# Mutational analysis of a nanobody against an Aspergillus cyanovirin-N domain-containing protein

Target sequence: MAWHMSSRQIPGQPWIYNSFGHTHLQAQCLDEDGQWQNSDIDLDNVIGEERVVPLDELVWGDQNFTAESKSVNFAFEQTPAQPILRATFFDNNSAPKNTAERIANVDGHLVFRIAKGVET

Starting nanobody sequence: QVQLQESGGGLVQAGGSLRLSCAASGSISSFASIDWDRQAPGKQRELVATIFRSGITIYADSVKGRFTISRDNAKNTVYLQMNSLKPEDTAVYYCNADKLVSLYGVIEYWGQGTQVTVSS

Co-folded model of the target and the binder:
């Protein structure tokens, strides 16, 4: 399940924070027993920056996007609300990444979806 | 390999009911959660309902009180009972699941989808 459907903001804490140059996503995630568990995931282990023409992009399955960024922001956007990470790169271009695409809540833990499984 | 296969879709008049089934080729207890999602043409995929391994359920606000997710572990099948159907429920319905494959990694599995059409 995409993480935002069963997660909420940790009281008094931001959705993202920087630790040693890495951007972390944090939330209270609902576990299998119906209890809220604090969890975080290091997004710099699973998101990178790709230099493409005309605009740089954030890409899943790569690393270290924060090192390529002047700033990183997070907000819920659109209707229904989507959990959007936004990086502004050193060339002043910005790119979004919908974290619901590949971040899941599994039993109260934020986890990365490594691959889409084979249907056959 | 894991396969998910949906069935039970069809054409129904508003106010009617349908029951969707999602059959898995492997044990459904190996998944932390199993979801029903839907997608209407030209719209974003949205979560409809989730059932956790423990039996805890989560519903989208748009279907609360009308839809019920359940499972039968002996048959490796998850059900979506859809009551009081509305034209806005028209979509392709997919079951999907996350399978834990490492300490912090999951693989997402999808079925092929089943069409639900609700006429006014």
């Amino acid at each position: 399940m995409a993480w935002h459907m069963s997660s909420r903001q940790i009281p008094g804490q931001p959705w993202i924070y920087n630790s040693f140059g890495h951007t972390h996503l944090q939330a209270q995630c609902l576990d299998e027993d119906g209890q809220w568990q604090n969890s975080d995931i290091d997004l710099d282990n699973v998101i990178g920056e790709e230099r493409v023409v005309p605009l740089d992009e954030l890409v899943w399955g790569d690393q270290n996007f924060t090192a390529e960024s002047k700033s990183v922001n997070f907000a819920f956007e659109q209707t229904p609300a989507q959990p959007i990470l936004r990086a502004t790169f050193f060339d002043n271009n910005s790119a979004p990444k919908n974290t619901a695409e590949r971040i899941a809540n599994v039993d109260g833990h934020l986890v990365f979806r490594i691959a889409k499984g084979v249907e056959t | 390999q894991v396969q998910l296969q949906e069935s039970g879709g069809g054409l129904v008049q508003a106010g009617g009911s349908l029951r969707l089934s999602c059959a898995a080729s492997g044990s459904i207890s190996s998944f932390a959660s199993i979801d029903w999602d839907r997608q209407a043409p030209g719209k974003q995929r949205e979560l409809v309902a989730t059932i956790f391994r423990s039996g805890i359920t989560i519903y989208a606000d748009s279907v609360k009180g009308r839809f019920t997710i359940s499972r039968d572990n002996a048959k490796n099948t998850v059900y979506l009972q859809m009551n009081s159907l509305k034209p806005e429920d028209t979509a392709v319905y997919y079951c999907n699941a996350d399978k834990l494959v490492s300490l912090y990694g999951v693989i997402e599995y999808w079925g092929q989808g089943t069409q639900v059409t609700v006429s006014s």

The site on the target, a cyanovirin-N domain-containing protein from Aspergillus, centred on the N-terminus (M1, M5, S6), the L30–G34 segment and the C-terminal strands around R113. In the starting nanobody, D35, L47, T50 and F52 surrounded target M1, CDR2 reached target E32, and CDR3 paired with the target backbone from F112 onward.

All structures and binding outcomes here were computed, and none was measured experimentally. Residues are numbered sequentially along each chain, not by an antibody scheme. Every mutation was made in the nanobody, and each mutant was compared with its parent, the best design at that point.

## I107W

I107W appeared to impair predicted binding. In CDR3, I107 had only grazed target A115, K116 and G117, and with tryptophan the nanobody could not be placed reliably. The indole may have been too bulky there.

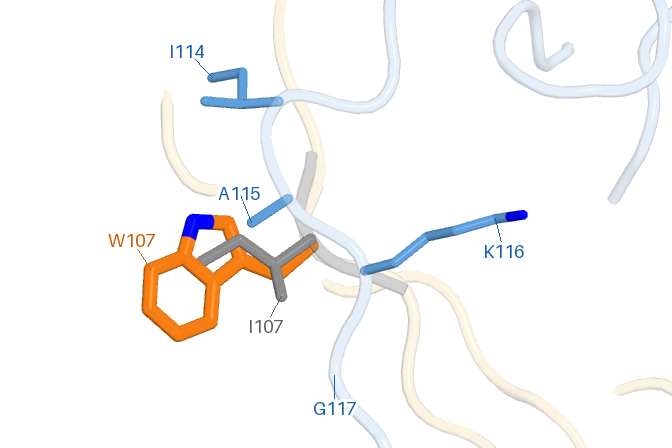
I107W beside target I114–G117, with the old side chain gray, the new one orange and target residues blue. Each close-up shows one of several predicted models, with close polar atoms joined by dashes; the description keeps to bonds found in a majority of the models.

## F52Y and S54T

Binding-wise, the F52Y/S54T mutant was predicted to be impaired. In CDR2, F52 had rested against target M1 and L30–E32, while S54 hydrogen-bonded to the E32 backbone. No dependable complex emerged, suggesting little room for the added hydroxyl, the added methyl or both.

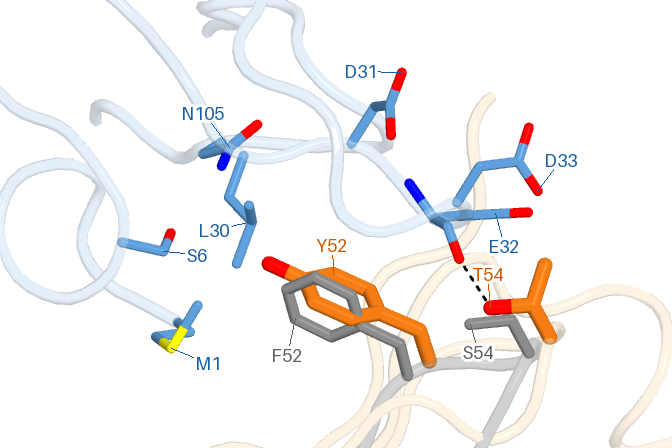
F52Y and S54T with target M1 and L30–D33.

## Y109M

Following Y109M, the modelled complex was about equally stable, and the parent was retained. The CDR3 tyrosine had lain against target G117, whereas methionine found no lasting partner. That contact therefore seemed to contribute little.

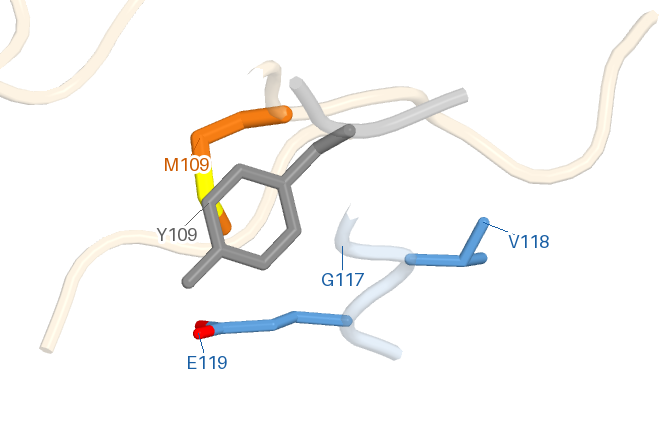
Y109M with target G117, V118 and E119.

## S33N

S33N appeared to improve predicted binding, and this mutant became the parent. The CDR1 serine had only brushed target M1, and the longer asparagine also reached lightly to N105. Nanobody S54 and I56 gained contact with target D33 and G34, respectively, while F52 lost target E32. The benefit may thus have been indirect, through a reseating of CDR2.

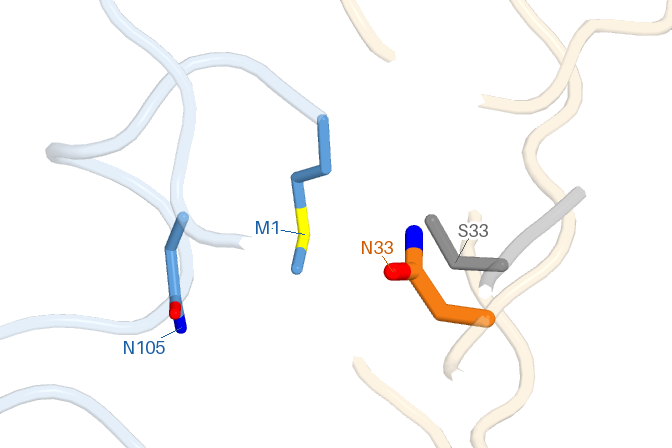
S33N with target M1 and N105.

## S54L and Y104F

Computed binding was impaired in the S54L/Y104F mutant. Leucine touched target E32 but gave up serine's hydrogen bonds to that residue and its contact with D33. In CDR3, F104 kept the main-chain bond to target F112. The loss of polar contacts at position 54 was the likelier cause, although neither mutation was tested alone.

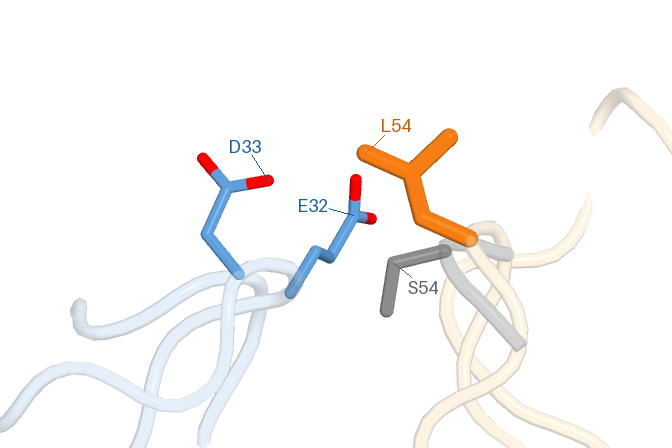
S54L with target E32 and D33, the old binder laid onto the new pose.

## A32G and Y109R

Following A32G and Y109R, predicted stability was about the same, and neither was kept. CDR1 position 32 traded contact with target D107 for a glancing one with E32, and position 109 left target G117 to skim T120. Nanobody N33 and R53 gained backbone hydrogen bonds to target E32, perhaps offsetting the loss of R53's salt bridge.

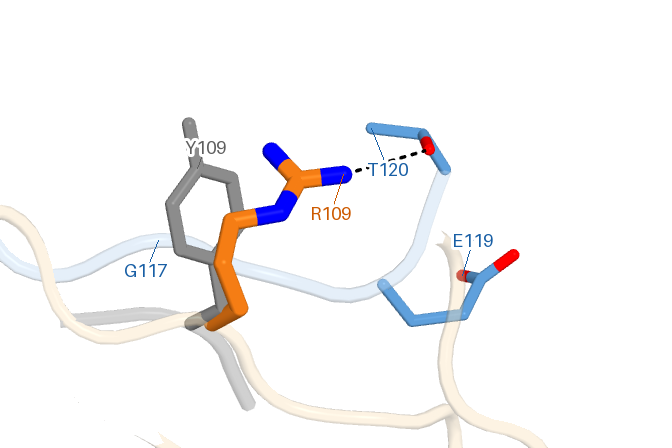
Y109R with target G117, E119 and T120.

## E108D

E108D appeared to weaken modelled binding. In CDR3, E108 had formed a salt bridge with target R113 and main-chain bonds with A115 and G117. Aspartate kept the charge but left the complex poorly defined, possibly because its reach was too short in this parent.

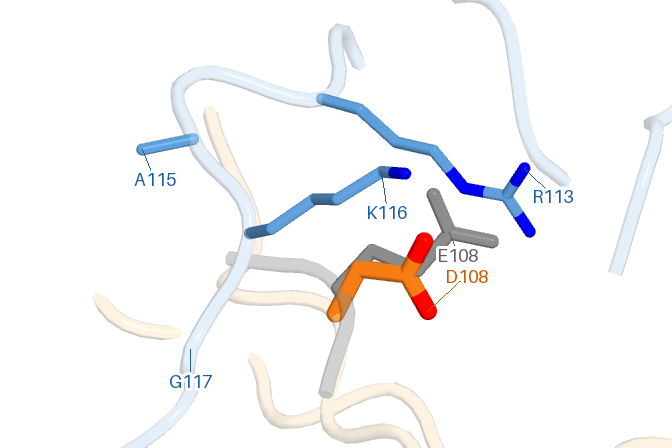
E108D with target R113 and A115–G117.

## S54H, I56N, V106L and E108I

Binding-wise, the S54H/I56N/V106L/E108I mutant was predicted to be severely impaired. Nanobody S54 and I56 had engaged target E32–G34, while V106 and E108 lay along the strand carrying target R113. No reliable arrangement remained. Isoleucine could not preserve the salt bridge, but any of the mutations may have contributed.

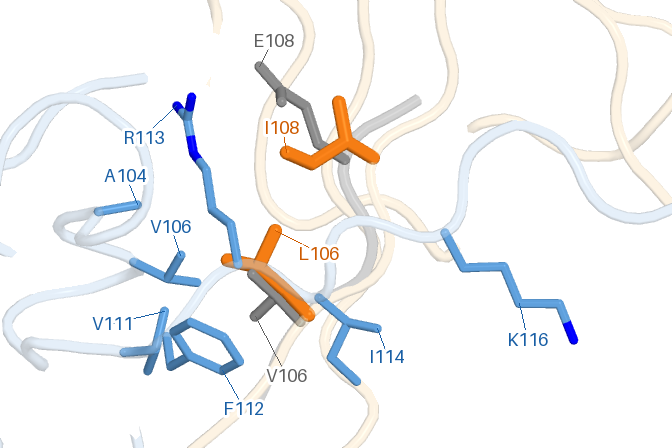
V106L and E108I with target V111–I114 and K116.

## D98E

Following D98E, the computed complex was far less stable. In CDR3, D98 had linked two parts of the target, hydrogen-bonding to the M1 backbone and pairing with R113, while also touching target V106. With glutamate the placement became uncertain, suggesting that this parent could not accommodate the extra methylene.

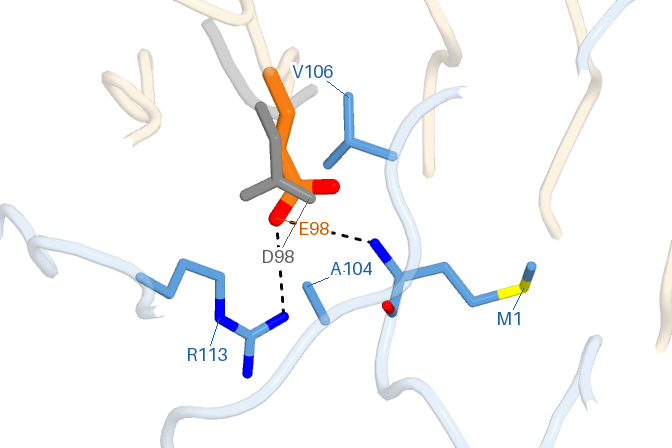
D98E with target M1, V106 and R113.

## D35W, S102F, V106D and Y109T

Together, D35W, S102F, V106D and Y109T appeared to impair predicted binding, and no trustworthy complex resulted. Nanobody D35 had hydrogen-bonded to target M1, and V106 had lain against target V111 and R113. S102 and Y109 had been more peripheral, near target I114 and G117. Crowding M1 and putting a charge in place of valine were both plausible causes.

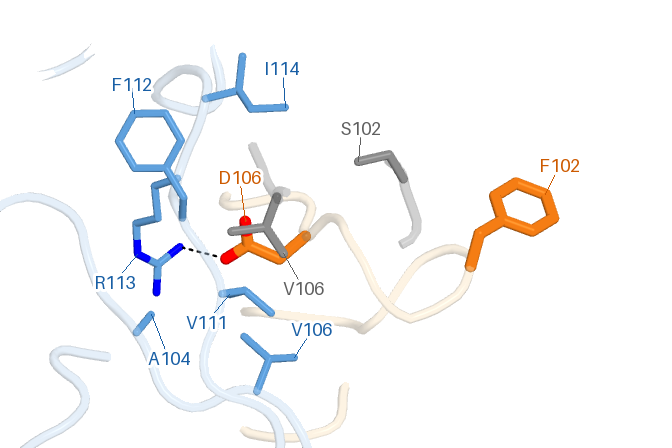
V106D and S102F with target V111–I114.

## F52G

Predicted binding was impaired in the F52G mutant. Removing the ring eliminated its contacts with target M1, L30 and D31, leaving only a faint one with E32. Nanobody R53 also exchanged its salt bridge to target E32 for a backbone hydrogen bond. Glycine probably left a hydrophobic patch uncovered.

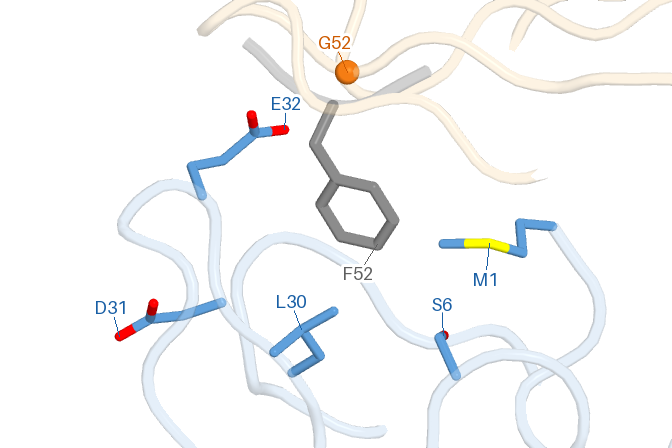
F52G with target M1 and L30–E32.

## F52Y, S54G, Y104K and V106N

Following F52Y, S54G, Y104K and V106N, the modelled complex was much less stable, and its geometry was unresolved. The CDR2 mutations altered the ring beside target M1 and removed the hydroxyl near E32. The CDR3 mutations put charged or polar side chains where the loop paired with target F112 and I114. Their effects could not be separated.

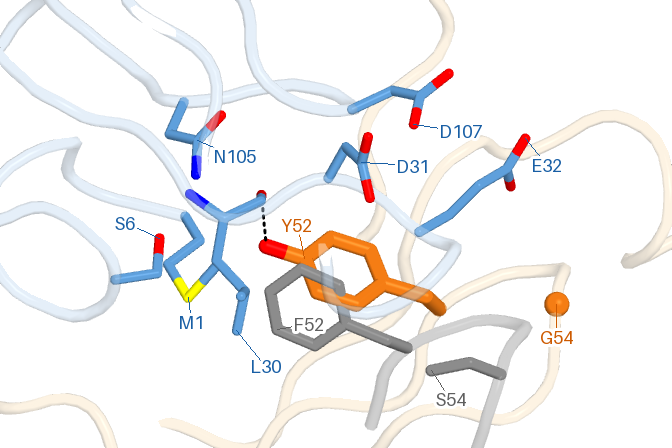
F52Y and S54G with target M1 and L30–E32.

## N33D, F52R, R53Q and I58L

The combination of N33D, F52R, R53Q and I58L appeared to impair computed binding. Nanobody R52 took over the salt bridge to target E32 that position 53 lost, and hydrogen-bonded to the L30 backbone. The new residues at 33 and 58 both engaged target M1. These contacts did not readily explain the decline, though placing charges beside hydrophobic M1 may have been costly.

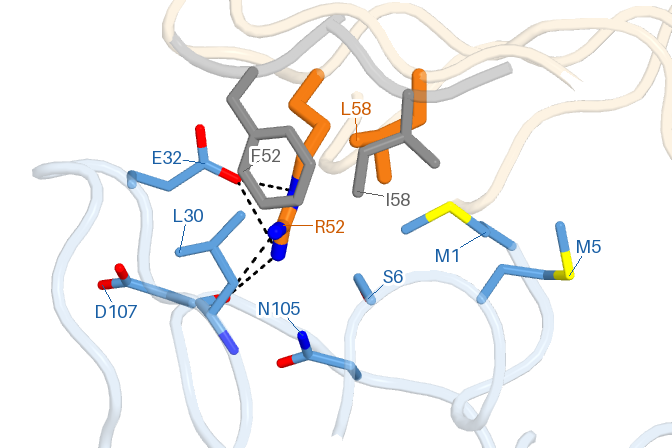
F52R and I58L with target M1, S6, L30 and E32.

## F52M

Binding-wise, the F52M mutant was predicted to be improved, and it became the parent. Methionine kept contact with target M1 and L30 and reached E32 instead of D31. Nanobody N33 gained a hydrogen bond to the target N105 backbone, and R53 traded its salt bridge for a backbone bond. The same surrounding changes had accompanied F52G, so the benefit probably came from a flexible, nonpolar side chain fitting the patch.

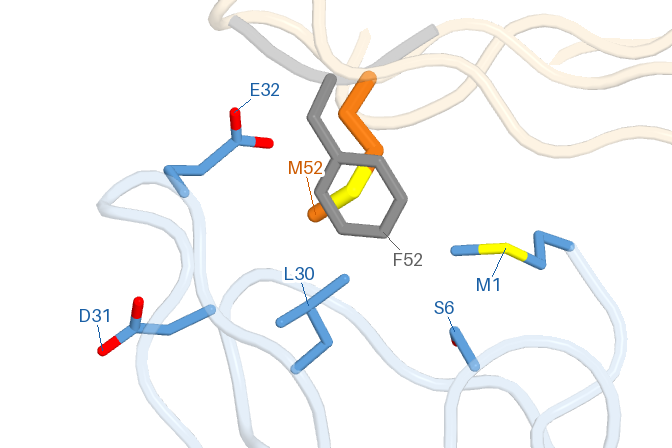
F52M with target M1 and L30–E32.

## E108D in the M52 parent

Following E108D, the predicted complex was this time about equally stable, and the mutation was not kept. Aspartate retained the salt bridge with target R113 but lost the main-chain bonds to A115 and G117. Its earlier cost evidently depended on the background, which differed only at position 52.

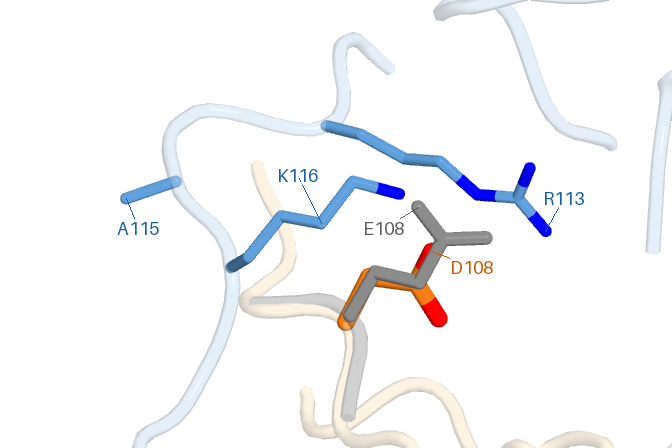
E108D with target R113, A115 and K116.

## I58V and D98E

I58V with D98E appeared to improve modelled binding, and both were carried forward. In CDR2, V58 stayed against target M1 and shifted from S6 to M5. E98 preserved the bonds to the target M1 backbone and R113, while nanobody D35 lost its hydrogen bond to M1. Since D98E alone had been very damaging, M52, V58 or both may have made room for the longer acid.

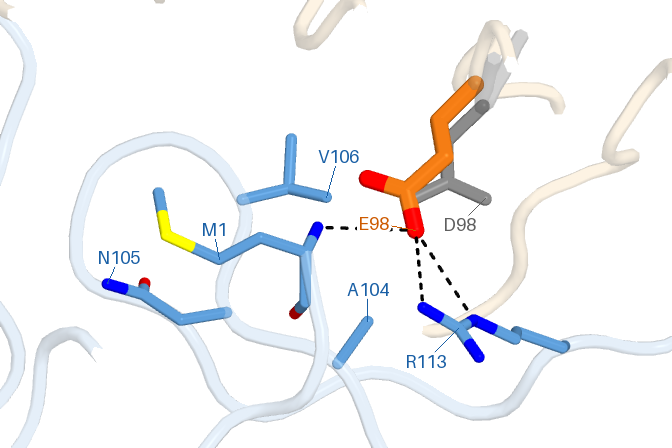
D98E with target M1, A104–V106 and R113.

## S54H and E98Q

Computed binding was impaired in the S54H/E98Q mutant. Neutral glutamine kept the hydrogen bond to target M1 but lost the salt bridge with R113. Histidine bonded to target D33 in place of serine's bonds to E32, and nanobody M52 lost contact with target M1 and L30. Either mutation could have been responsible.

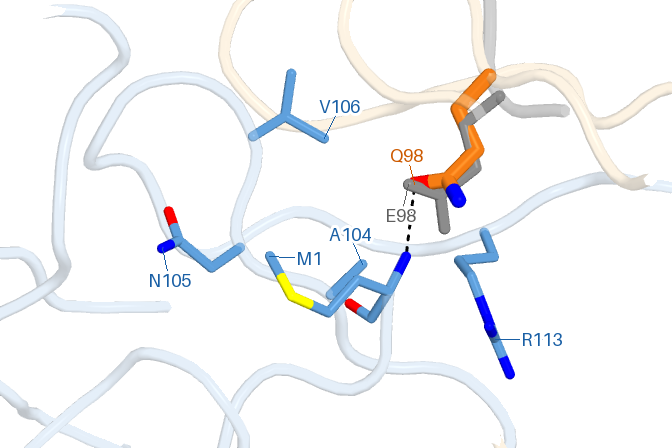
E98Q with target M1 and R113.

## K99L, G105L, I107Y and E108D

Following the CDR3 mutations K99L, G105L, I107Y and E108D, the modelled complex was more stable, and this mutant became the parent. Where glycine and isoleucine had made only marginal contact, L105 settled against target F112 and I114, and Y107 against I114 and K116. Position 99 had no persistent partner before or after.

D108 kept the salt bridge, while its main-chain bonds moved to target I114 and K116. Nanobody D35 and N96 also engaged target R113. Better hydrophobic coverage and the shifted strand pairing may both have helped, but no single mutation could be credited.

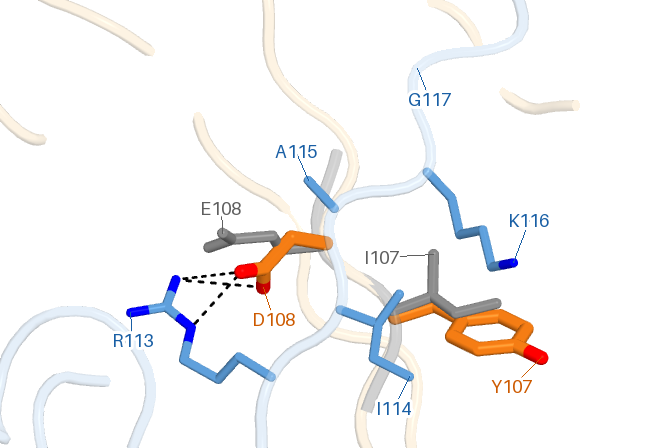
E108D and I107Y with target R113–G117.

## N33R and L100V

N33R with L100V appeared to impair predicted binding severely. Nanobody N33 had hydrogen-bonded to the target N105 backbone, and L100 in CDR3 had rested on target V106. The mutant had no well-defined binding mode. Arginine may have been too large, or valine too short to maintain the contact.

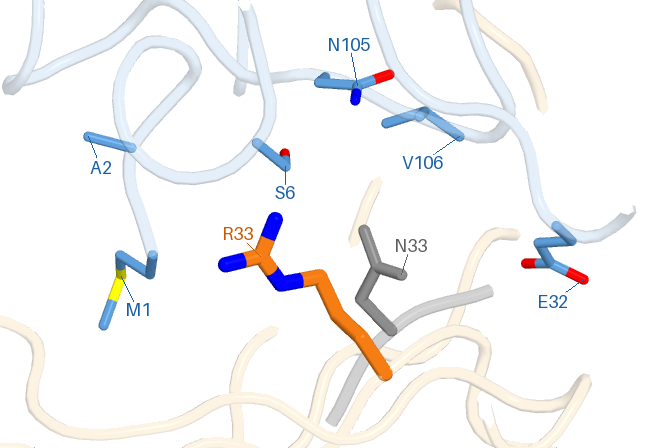
N33R with target M1, N105 and V106.

## The final design

The best design carried S33N, F52M, I58V, D98E, K99L, G105L, I107Y and E108D. It was predicted to bind far better than the starting nanobody, with a confidently modelled interface.

Final sequence: QVQLQESGGGLVQAGGSLRLSCAASGSISSFANIDWDRQAPGKQRELVATIMRSGITVYADSVKGRFTISRDNAKNTVYLQMNSLKPEDTAVYYCNAELLVSLYLVYDYWGQGTQVTVSS

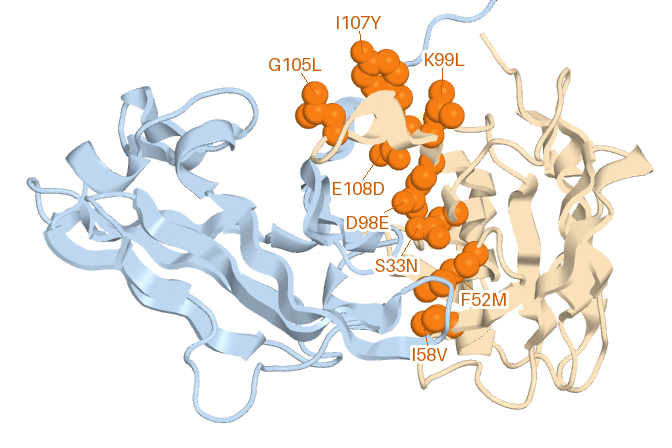
The final complex, with the target pale blue, the binder pale orange and side chains that differ from the start shown as orange spheres.

## What the target wants from a binder

The predictions favored a largely nonpolar enclosure for target M1, built from nanobody L47, T50, M52 and V58, with methionine the best residue tried at 52. They also favored modestly sized polar residues nearby: asparagine at 33 for the target N105 backbone, and serine at 54 for target E32.

Target R113 was best served by acids at nanobody positions 35, 98 and 108. The suitable length at 98 and 108 depended on the rest of the design, so a mutation rejected in one parent can merit retesting in another. Along target F112–K116, the predictions favored main-chain pairing with CDR3, backed by hydrophobic or aromatic side chains at nanobody positions 105 to 107.

They disfavored glycine at 52 and tryptophan at 107. Mutants that replaced nanobody S54 or V106, removed an acid at 35, 98 or 108, or put a charge at 33 or 52 also fared worse, although these changes were only seen alongside other mutations.